The target is a polymer-forming cytoskeletal protein from a Dehalococcoidales bacterium.

Target sequence: MVQKEGLNLNLVVDENYPGLLKKGAEYRLDDDLKSDFNIEIKLDKRLVVWGYIDAKRNIKSNQSLKAEGQIKAGYSIDIADGDIESYETINAGMDIIASGSVKASYCIEASGSIKAGKMIKSGWDLKSGIDIESGLSIESGEGIKAGGSIKATHDIRSDKRIEAGGDIESGWGIRAVLYISCDGTLSAPYGVFAGVCTWKEIPTDDNIVETRDRKVICRKLICGEVLYGILEEKES

Starting nanobody, numbered sequentially along the chain: QVQLQESGGGLVQPGGSLRLSCAASGDTFGIYAMGWYRQSPGKQRELVATIFYDGVTFHVYSVKGRFTISRENAKNAWYLQMNSLKPEDTGVYYCHALIGYKRESWGQGTQVTVSS

Co-folded model of the target and the binder:
């Protein structure tokens, strides 16, 4: 019993995909993309989906990918040459990897690592089970949390807290409204700021009241200075 | 190579207002953060407010809602508007420019005294 489609049930989006519209510098789809397997996008330009993208396994695209809804993969999301963006959430059961930026209006979450060649930006929480790494800056409108390390060549900034199970390394500065905590080393040549308000309005969040001690907790600060906050170095 | 000049300090009564100004000259390209620090008698110098290169502002909790940092990029200047002043705000206020790793400049300091 050999089924011609049983060995490859992936959803493949190429230039011949039904309902795909060519809009100058990008392709557009006025529908959702959903697969019980992988979704493989093989286009020569950016794809904009006016819906959600949901694969039970991997999402792989050779070019930039944007959705108005969530982008969810049961395993990994891999953008070979470009950005990934959602007006909602980006979620992966394993890794999120893009050569460009990773951006979401709400949460970005991976059980594995989140790696971007450029910026990582979330409107809400940014979470990984392992590492978060950016070739530029990492920004979150709420918390940043990694089971492993957080690394950026520019700023790391959270409008609430920054937490890592490993190191936190910025090529510039590290700024959090509430606190910064890691189990490893901390590095920020341009300085560490805990308790820095990034909003125009004064926040009334209970977390701000709870964490007014403005702590910066790490094993050792190896580069830079805490310019605002209370440094608490753990014993080695 | 960045020179900072402050103005606007003085003596005021509790509840009064002052506006501090800082003008930067020299090689002002690439300033990461522009700020105000203060040093009260017998205490260490502490941050009061900062405005970063990306326009994000920060005010320490004790002055939030009363003090406002701002900047004029065209003039290479930043300001601290201080309202509802309290005796605890008394001290020498310094403007500060953080240009990069181990590169910073300080103003000369200006006295702010809040007393009846």
């Amino acid at each position: 019993m050999v089924q011609k489609e049983g060995l490859n049930l992936n959803l493949v989006v190429d230039e011949n995909y039904p309902g795909l519209l060519k809009k100058g510098a990008e392709y557009r789809l006025d529908d959702d993309l959903k697969s019980d397997f992988n979704i493989e996008i093989k286009l020569d330009k950016r794809l904009v989906v006016w819906g959600y993208i949901d694969a039970k396994r991997n999402i792989k695209s050779n070019q930039s990918l944007k959705a108005e809804g969530q982008i969810k993969a049961g395993y990994s999301i891999d953008i070979a040459d470009g950005d990934i963006e959602s007006y909602e959430t980006i979620n992966a059961g394993m890794d999120i990897i893009a050569s460009g930026s990773v951006k979401a209006s709400y949460c970005i979450e991976a059980s594995g690592s989140i790696k971007a060649g450029k910026m990582i930006k979330s409107g809400w929480d940014l979470k990984s089970g392992i590492d978060i790494e950016s070739g530029l800056s990492i920004e979150s409108g709420e918390g940043i949390k990694a089971g492993g390390s957080i690394k950026a060549t520019h700023d790391i900034r959270s409008d609430k807290r920054i937490e890592a199970g490993g190191d936190i390394e910025s090529g510039w500065g590290i700024r959090a409204v509430l606190y910064i905590s890691c189990d490893g080393t901390l590095s920020a040549p341009y300085g560490v700021f805990a308790g820095v308000c990034t909003w125009k309005e004064i926040p009334t969040d209970d977390n701000i009241v709870e964490t007014r001690d403005r702590k910066v907790i790490c094993r050792k600060l190896i580069c830079g200075e805490v310019l605002y906050g209370i440094l608490e170095e753990k014993e080695s | 190579q960045v020179q900072l000049q402050e103005s606007g300090g003085g003596l005021v009564q509790p509840g009064g207002s002052l506006r501090l100004s800082c003008a930067a000259s020299g090689d002002t390209f690439g300033i990461y953060a522009m700020g105000w620090y203060r040093q009260s008698p017998g205490k260490q110098r502490e941050l009061v407010a900062t405005i970063f290169y990306d326009g994000v502002t920060f005010h320490v909790y004790s002055v939030k809602g009363r003090f406002t940092i701002s900047r004029e990029n065209a003039k290479n200047a930043w300001y601290l508007q201080m309202n509802s002043l309290k005796p605890e705000d008394t001290g020498v206020y310094y403007c500060h420019a953080l240009i990069g790793y181990k590169r910073e400049s300080w103003g000369q300091g200006t006295q702010v005294t809040v007393s009846s």

Nothing here has been measured; all structures and effects on binding are a model's predictions.

The first round makes the mutation Leu98→Phe in the binder's CDR3, where leucine only grazes target Tyr190 and Leu227. The variant is predicted to bind far worse than the starting design and is dropped. The model cannot place it reliably, so its contacts are unknown, but a rigid ring may need more room than this site offers.

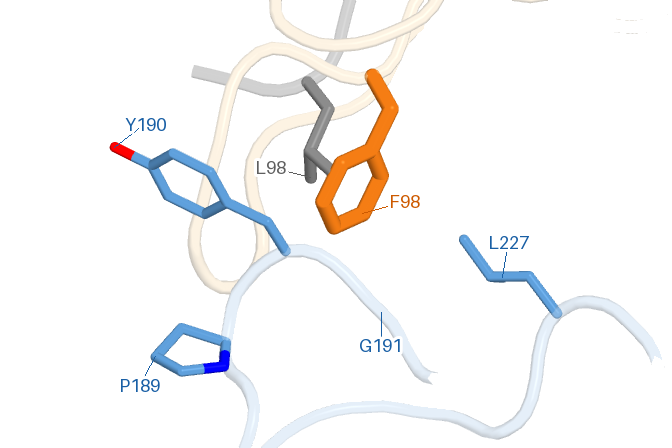
Leu98→Phe, with the old side chain in gray, the new one in orange, and target Pro189, Tyr190, Gly191 and Leu227 in blue. Here and below, any dashes link polar atoms that lie close in one sampled model; only those that persist from model to model count as bonds in the text.

Val56→His changes a CDR2 residue that rests against target Thr198. The modelled interaction gets much weaker, and valine stays. No dependable binding geometry emerges; possibly the larger, more polar histidine fits poorly where a compact hydrophobic group sat.

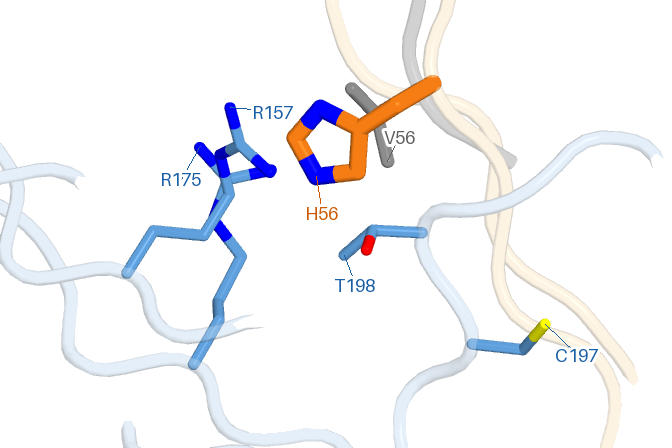
Val56→His laid onto the earlier design's pose, near target Arg157, Arg175, Cys197 and Thr198.

Phe52→Tyr adds a hydroxyl to the CDR2 ring lying against target Arg175 and Phe193. Predicted binding is about the same, so the starting design is retained. Tyrosine keeps both partners, but the binder shifts: among other changes, its His59 gains a backbone hydrogen bond with target Cys197 while its Val56 leaves target Thr198. The site seems to accept either aromatic ring.

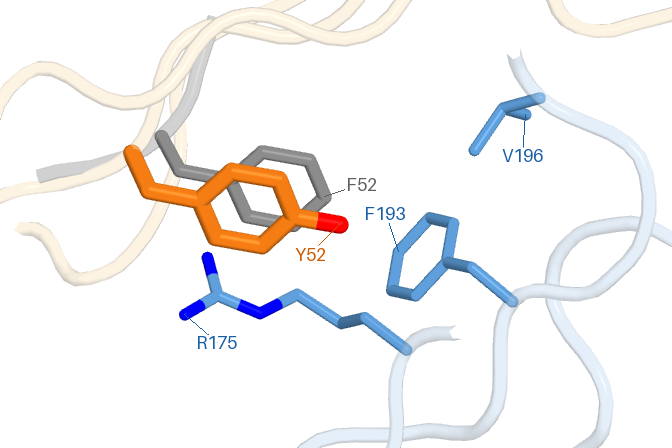
Phe52→Tyr beside target Arg175, Phe193 and Val196.

Val56→Gly removes the binder side chain that meets target Thr198. This variant comes out behind in the prediction and is set aside. Glycine only brushes target Thr198, Trp199 and Lys200, although binder Lys64 picks up a contact with target Ile208. Together with the histidine result, this suggests that position 56 needs enough bulk to reach the threonine, but not much more.

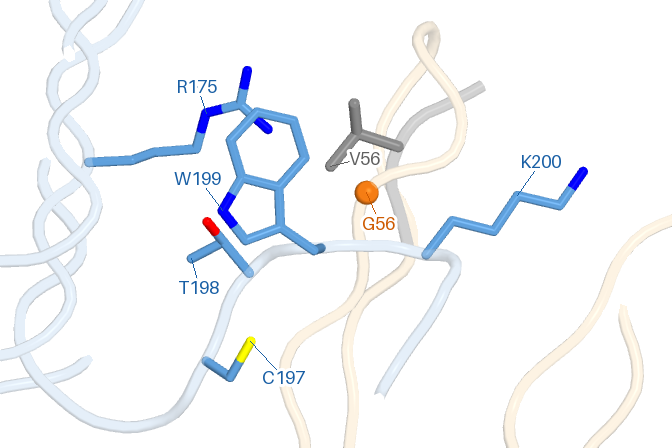
Val56→Gly with target Thr198, Trp199 and Lys200.

In CDR1, Tyr32→Asp replaces a residue that hydrogen-bonds to target Asp155 and nestles against it, Trp172 and Tyr190. The mutation is predicted to impair binding severely and is not kept. The complex is too uncertain to read, but aspartate would remove the ring and bring a negative charge near the target's own, both plausible costs.

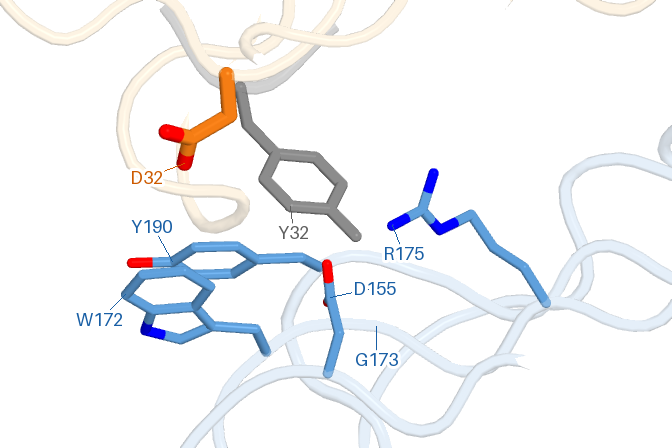
Tyr32→Asp superimposed on the earlier design's pose, with target Asp155, Trp172 and Tyr190.

The next round, Phe58→Ala, trims a CDR2 ring that contacts target Val196 and Tyr228. The modelled interaction gets stronger, making this the best design so far. Alanine still touches Val196. Binder His59 now forms a backbone-to-backbone hydrogen bond with target Cys197, and binder Lys64 bonds to the backbone of target Trp199. The smaller residue probably lets the binder settle against this target loop, outweighing the lost Tyr228 contact and a new approach of binder Asp54 to the like-charged target Glu139.

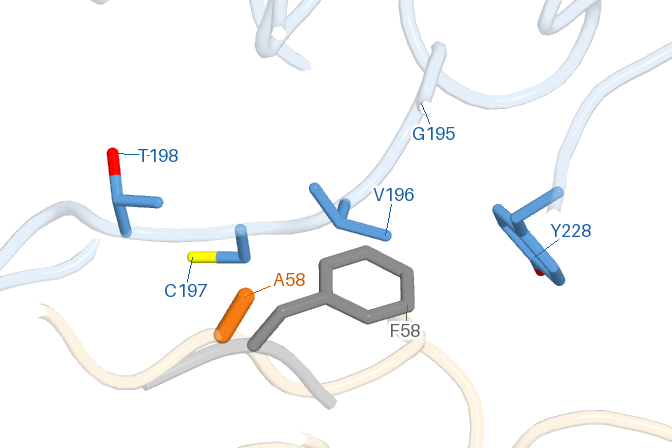
Phe58→Ala near target Val196, Cys197 and Tyr228.

With Ala58 carried forward, Tyr32→Phe removes the hydroxyl that bonds to target Asp155. The result is expected to be a much weaker binder than the best design so far, so tyrosine remains. The ring still lies against target Asp155, Trp172 and Tyr190, which points to the missing hydrogen bond as the cause. A carboxylate is costly to cover without giving it a polar partner.

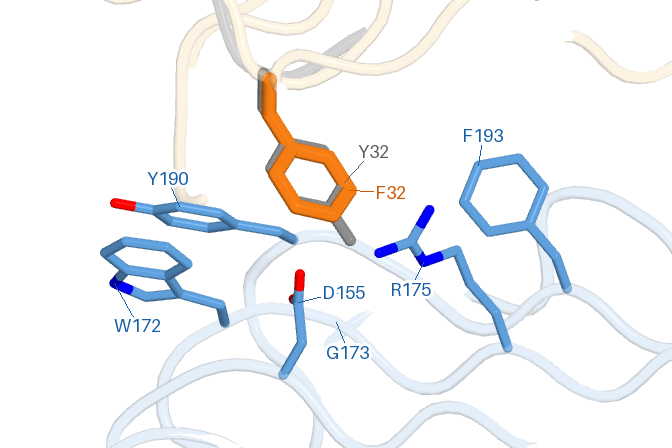
Tyr32→Phe among target Asp155, Trp172 and Tyr190.

Tyr101→Pro alters a CDR3 residue that leans on target Pro189 and Cys223. It comes out ahead in the prediction and joins Ala58 in the best design so far. Proline keeps the contact with target Pro189 and exchanges Cys223 for Tyr190. Proline rings often sit well against aromatic side chains, and their restricted backbone can stiffen a loop; either effect could contribute.

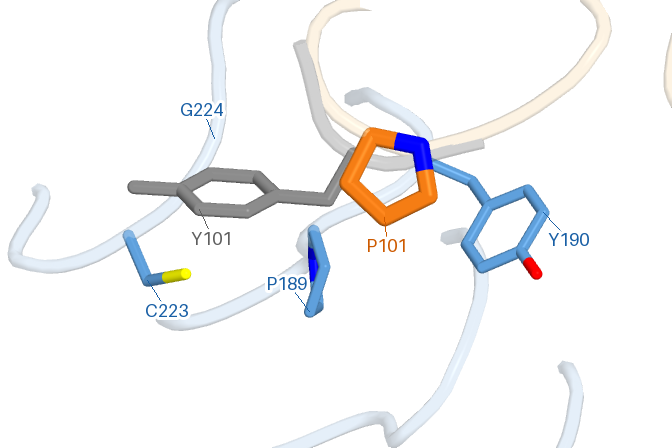
Tyr101→Pro with target Pro189, Tyr190, Cys223 and Gly224.

Tyr32→Phe is now tried with Pro101 present, the tyrosine still bonding to target Asp155 and touching Trp172 and Tyr190. Again the variant is predicted to bind far worse and is discarded. Phenylalanine keeps the two aromatic neighbours but loses Asp155 altogether, reinforcing the inference that the hydroxyl matters.

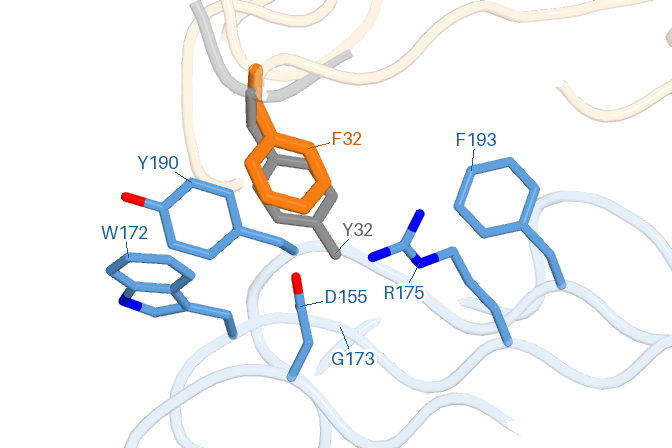
Tyr32→Phe alongside target Asp155, Trp172, Arg175 and Tyr190.

Phe52→Leu puts a branched aliphatic side chain in place of the ring that meets target Arg175 and Phe193. The modelled interaction becomes far weaker, and phenylalanine is retained. Leucine reaches Arg175 but not Phe193. Binder Val56 and Tyr61 also lose target Thr198 and Ile208, respectively, and binder Lys64 gives up its bond to target Trp199 while meeting Ile202. The ring may therefore help seat the wider interface.

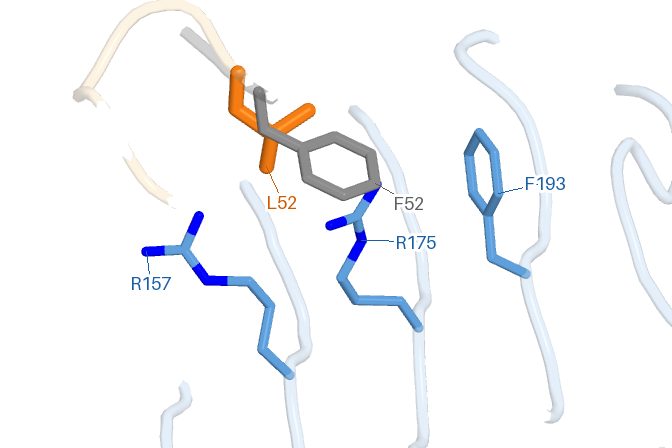
Phe52→Leu beside target Arg157, Arg175 and Phe193.

Phe52→Gln offers the same target pair, Arg175 and Phe193, a polar amide instead. It falls far behind in the prediction and is dropped. With no trustworthy placement there are no contacts to inspect, though a flexible amide is presumably a poor substitute for a broad aromatic face.

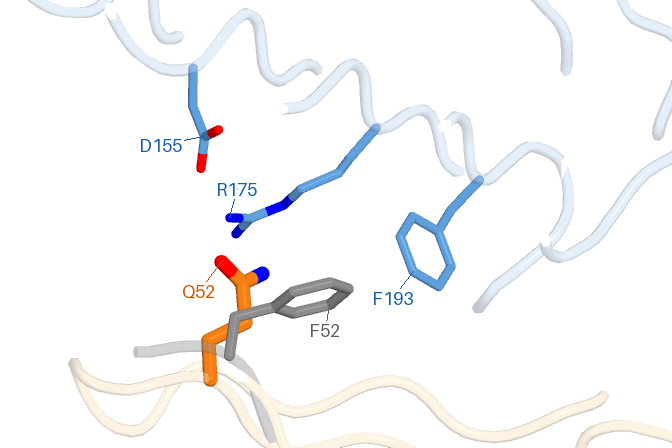
Phe52→Gln laid onto the earlier design's pose, near target Asp155, Arg175 and Phe193.

Another round, Phe52→Met, exchanges the ring at target Arg175 and Phe193 for a pliable hydrophobic chain. This is predicted to impair binding greatly, leaving the best design so far unchanged. Like leucine, methionine holds Arg175 and misses Phe193. Binder Asp54 also switches its salt bridge from target Arg175 to Arg157, and binder Tyr32 gains a bond to the backbone of target Gly173. Hydrophobicity alone appears insufficient at position 52.

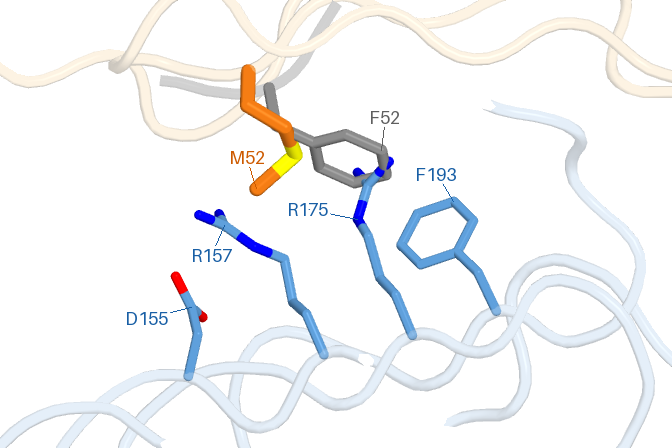
Phe52→Met with target Asp155, Arg157, Arg175 and Phe193.

Asp54→Glu lengthens a CDR2 acid that forms a salt bridge with target Arg175 but lies near the target's negatively charged Glu139 and Asp155. The mutation is predicted to improve binding and is carried forward. Glutamate bridges to both target Arg157 and Arg175 and is clear of Glu139, though still close to Asp155. Elsewhere, binder Lys64 meets target Pro203, and binder Tyr53 loses some packing against Asp155. The extra methylene probably places the same charge in more favorable surroundings.

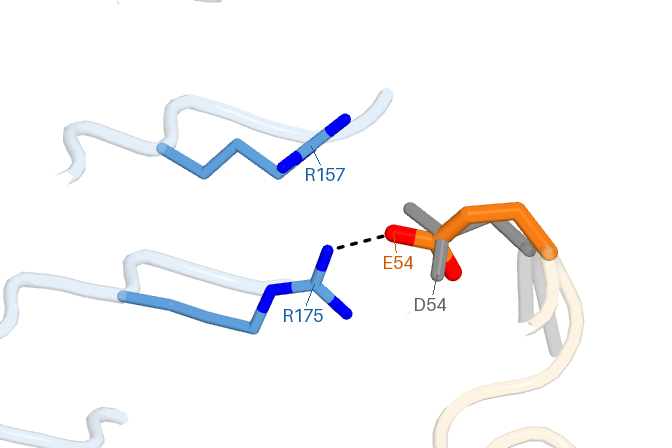
Asp54→Glu with target Arg157 and Arg175.

Tyr53→Asp replaces the adjacent CDR2 residue, which hydrogen-bonds to target Asp155 and rests on Trp172. The variant is expected to be a much weaker binder and is not adopted. Aspartate makes no lasting contact with the target. As at binder position 32, it likely suffers from losing both ring and donor while facing a like charge.

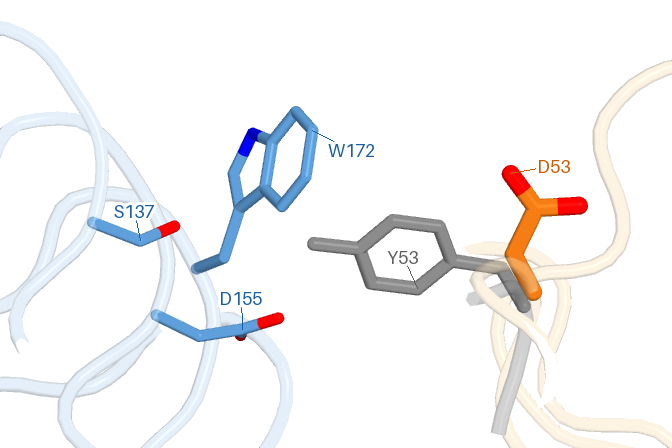
Tyr53→Asp near target Ser137, Asp155 and Trp172.

Phe52→Ile substitutes a β-branched side chain for the ring against target Arg175 and Phe193. It is predicted to bind far worse, so phenylalanine stays. The model finds no convincing arrangement for the complex, but the outcome fits an aromatic preference at this position.

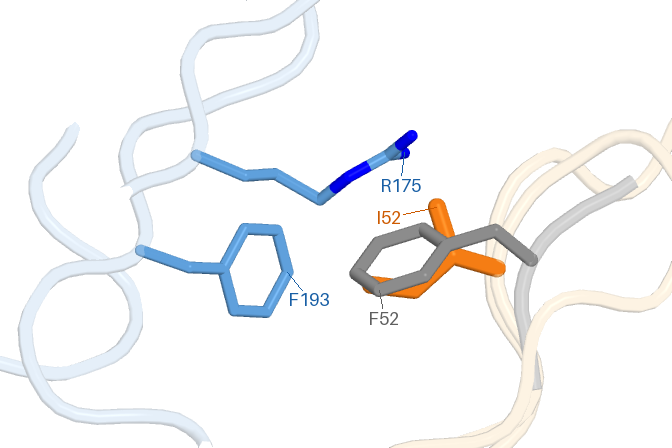
Phe52→Ile beside target Arg175 and Phe193.

The overall best design is Asp54→Glu + Phe58→Ala + Tyr101→Pro. It is predicted to bind far better than the starting nanobody, and its interface is modelled with confidence.

Final sequence: QVQLQESGGGLVQPGGSLRLSCAASGDTFGIYAMGWYRQSPGKQRELVATIFYEGVTAHVYSVKGRFTISRENAKNAWYLQMNSLKPEDTGVYYCHALIGPKRESWGQGTQVTVSS

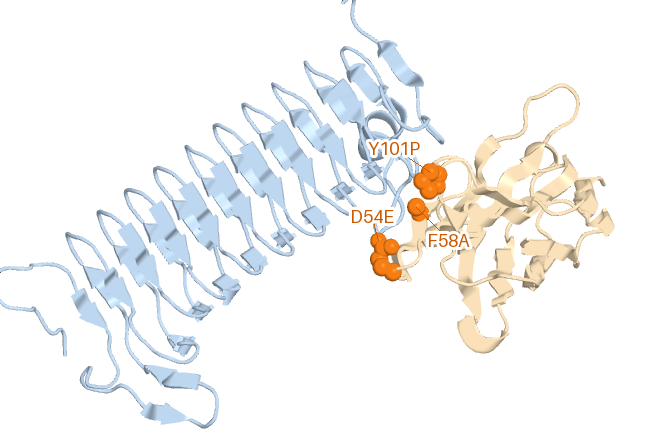
The final complex, with the target in pale blue, the binder in pale orange, and the changed side chains Glu54, Ala58 and Pro101 as orange spheres.

The predictions favor an interface carried by the binder's aromatic residues at 32, 52 and 53. Tyrosines at 32 and 53 suit target Asp155 and Trp172 by supplying both a hydrogen bond and a ring, while phenylalanine or tyrosine at 52 covers target Arg175 and Phe193. Around this core, they favor glutamate at 54 to reach target Arg157 and Arg175, valine at 56 against target Thr198, and proline at 101 against target Pro189 and Tyr190. A small alanine at 58 appears to help the binder hydrogen-bond to the target backbone at Cys197 and Trp199.

The binder changes to avoid, according to the predictions, are aspartate at 32 or 53, loss of the hydroxyl at 32, a non-aromatic residue at 52, glycine or histidine at 56, and phenylalanine at 98.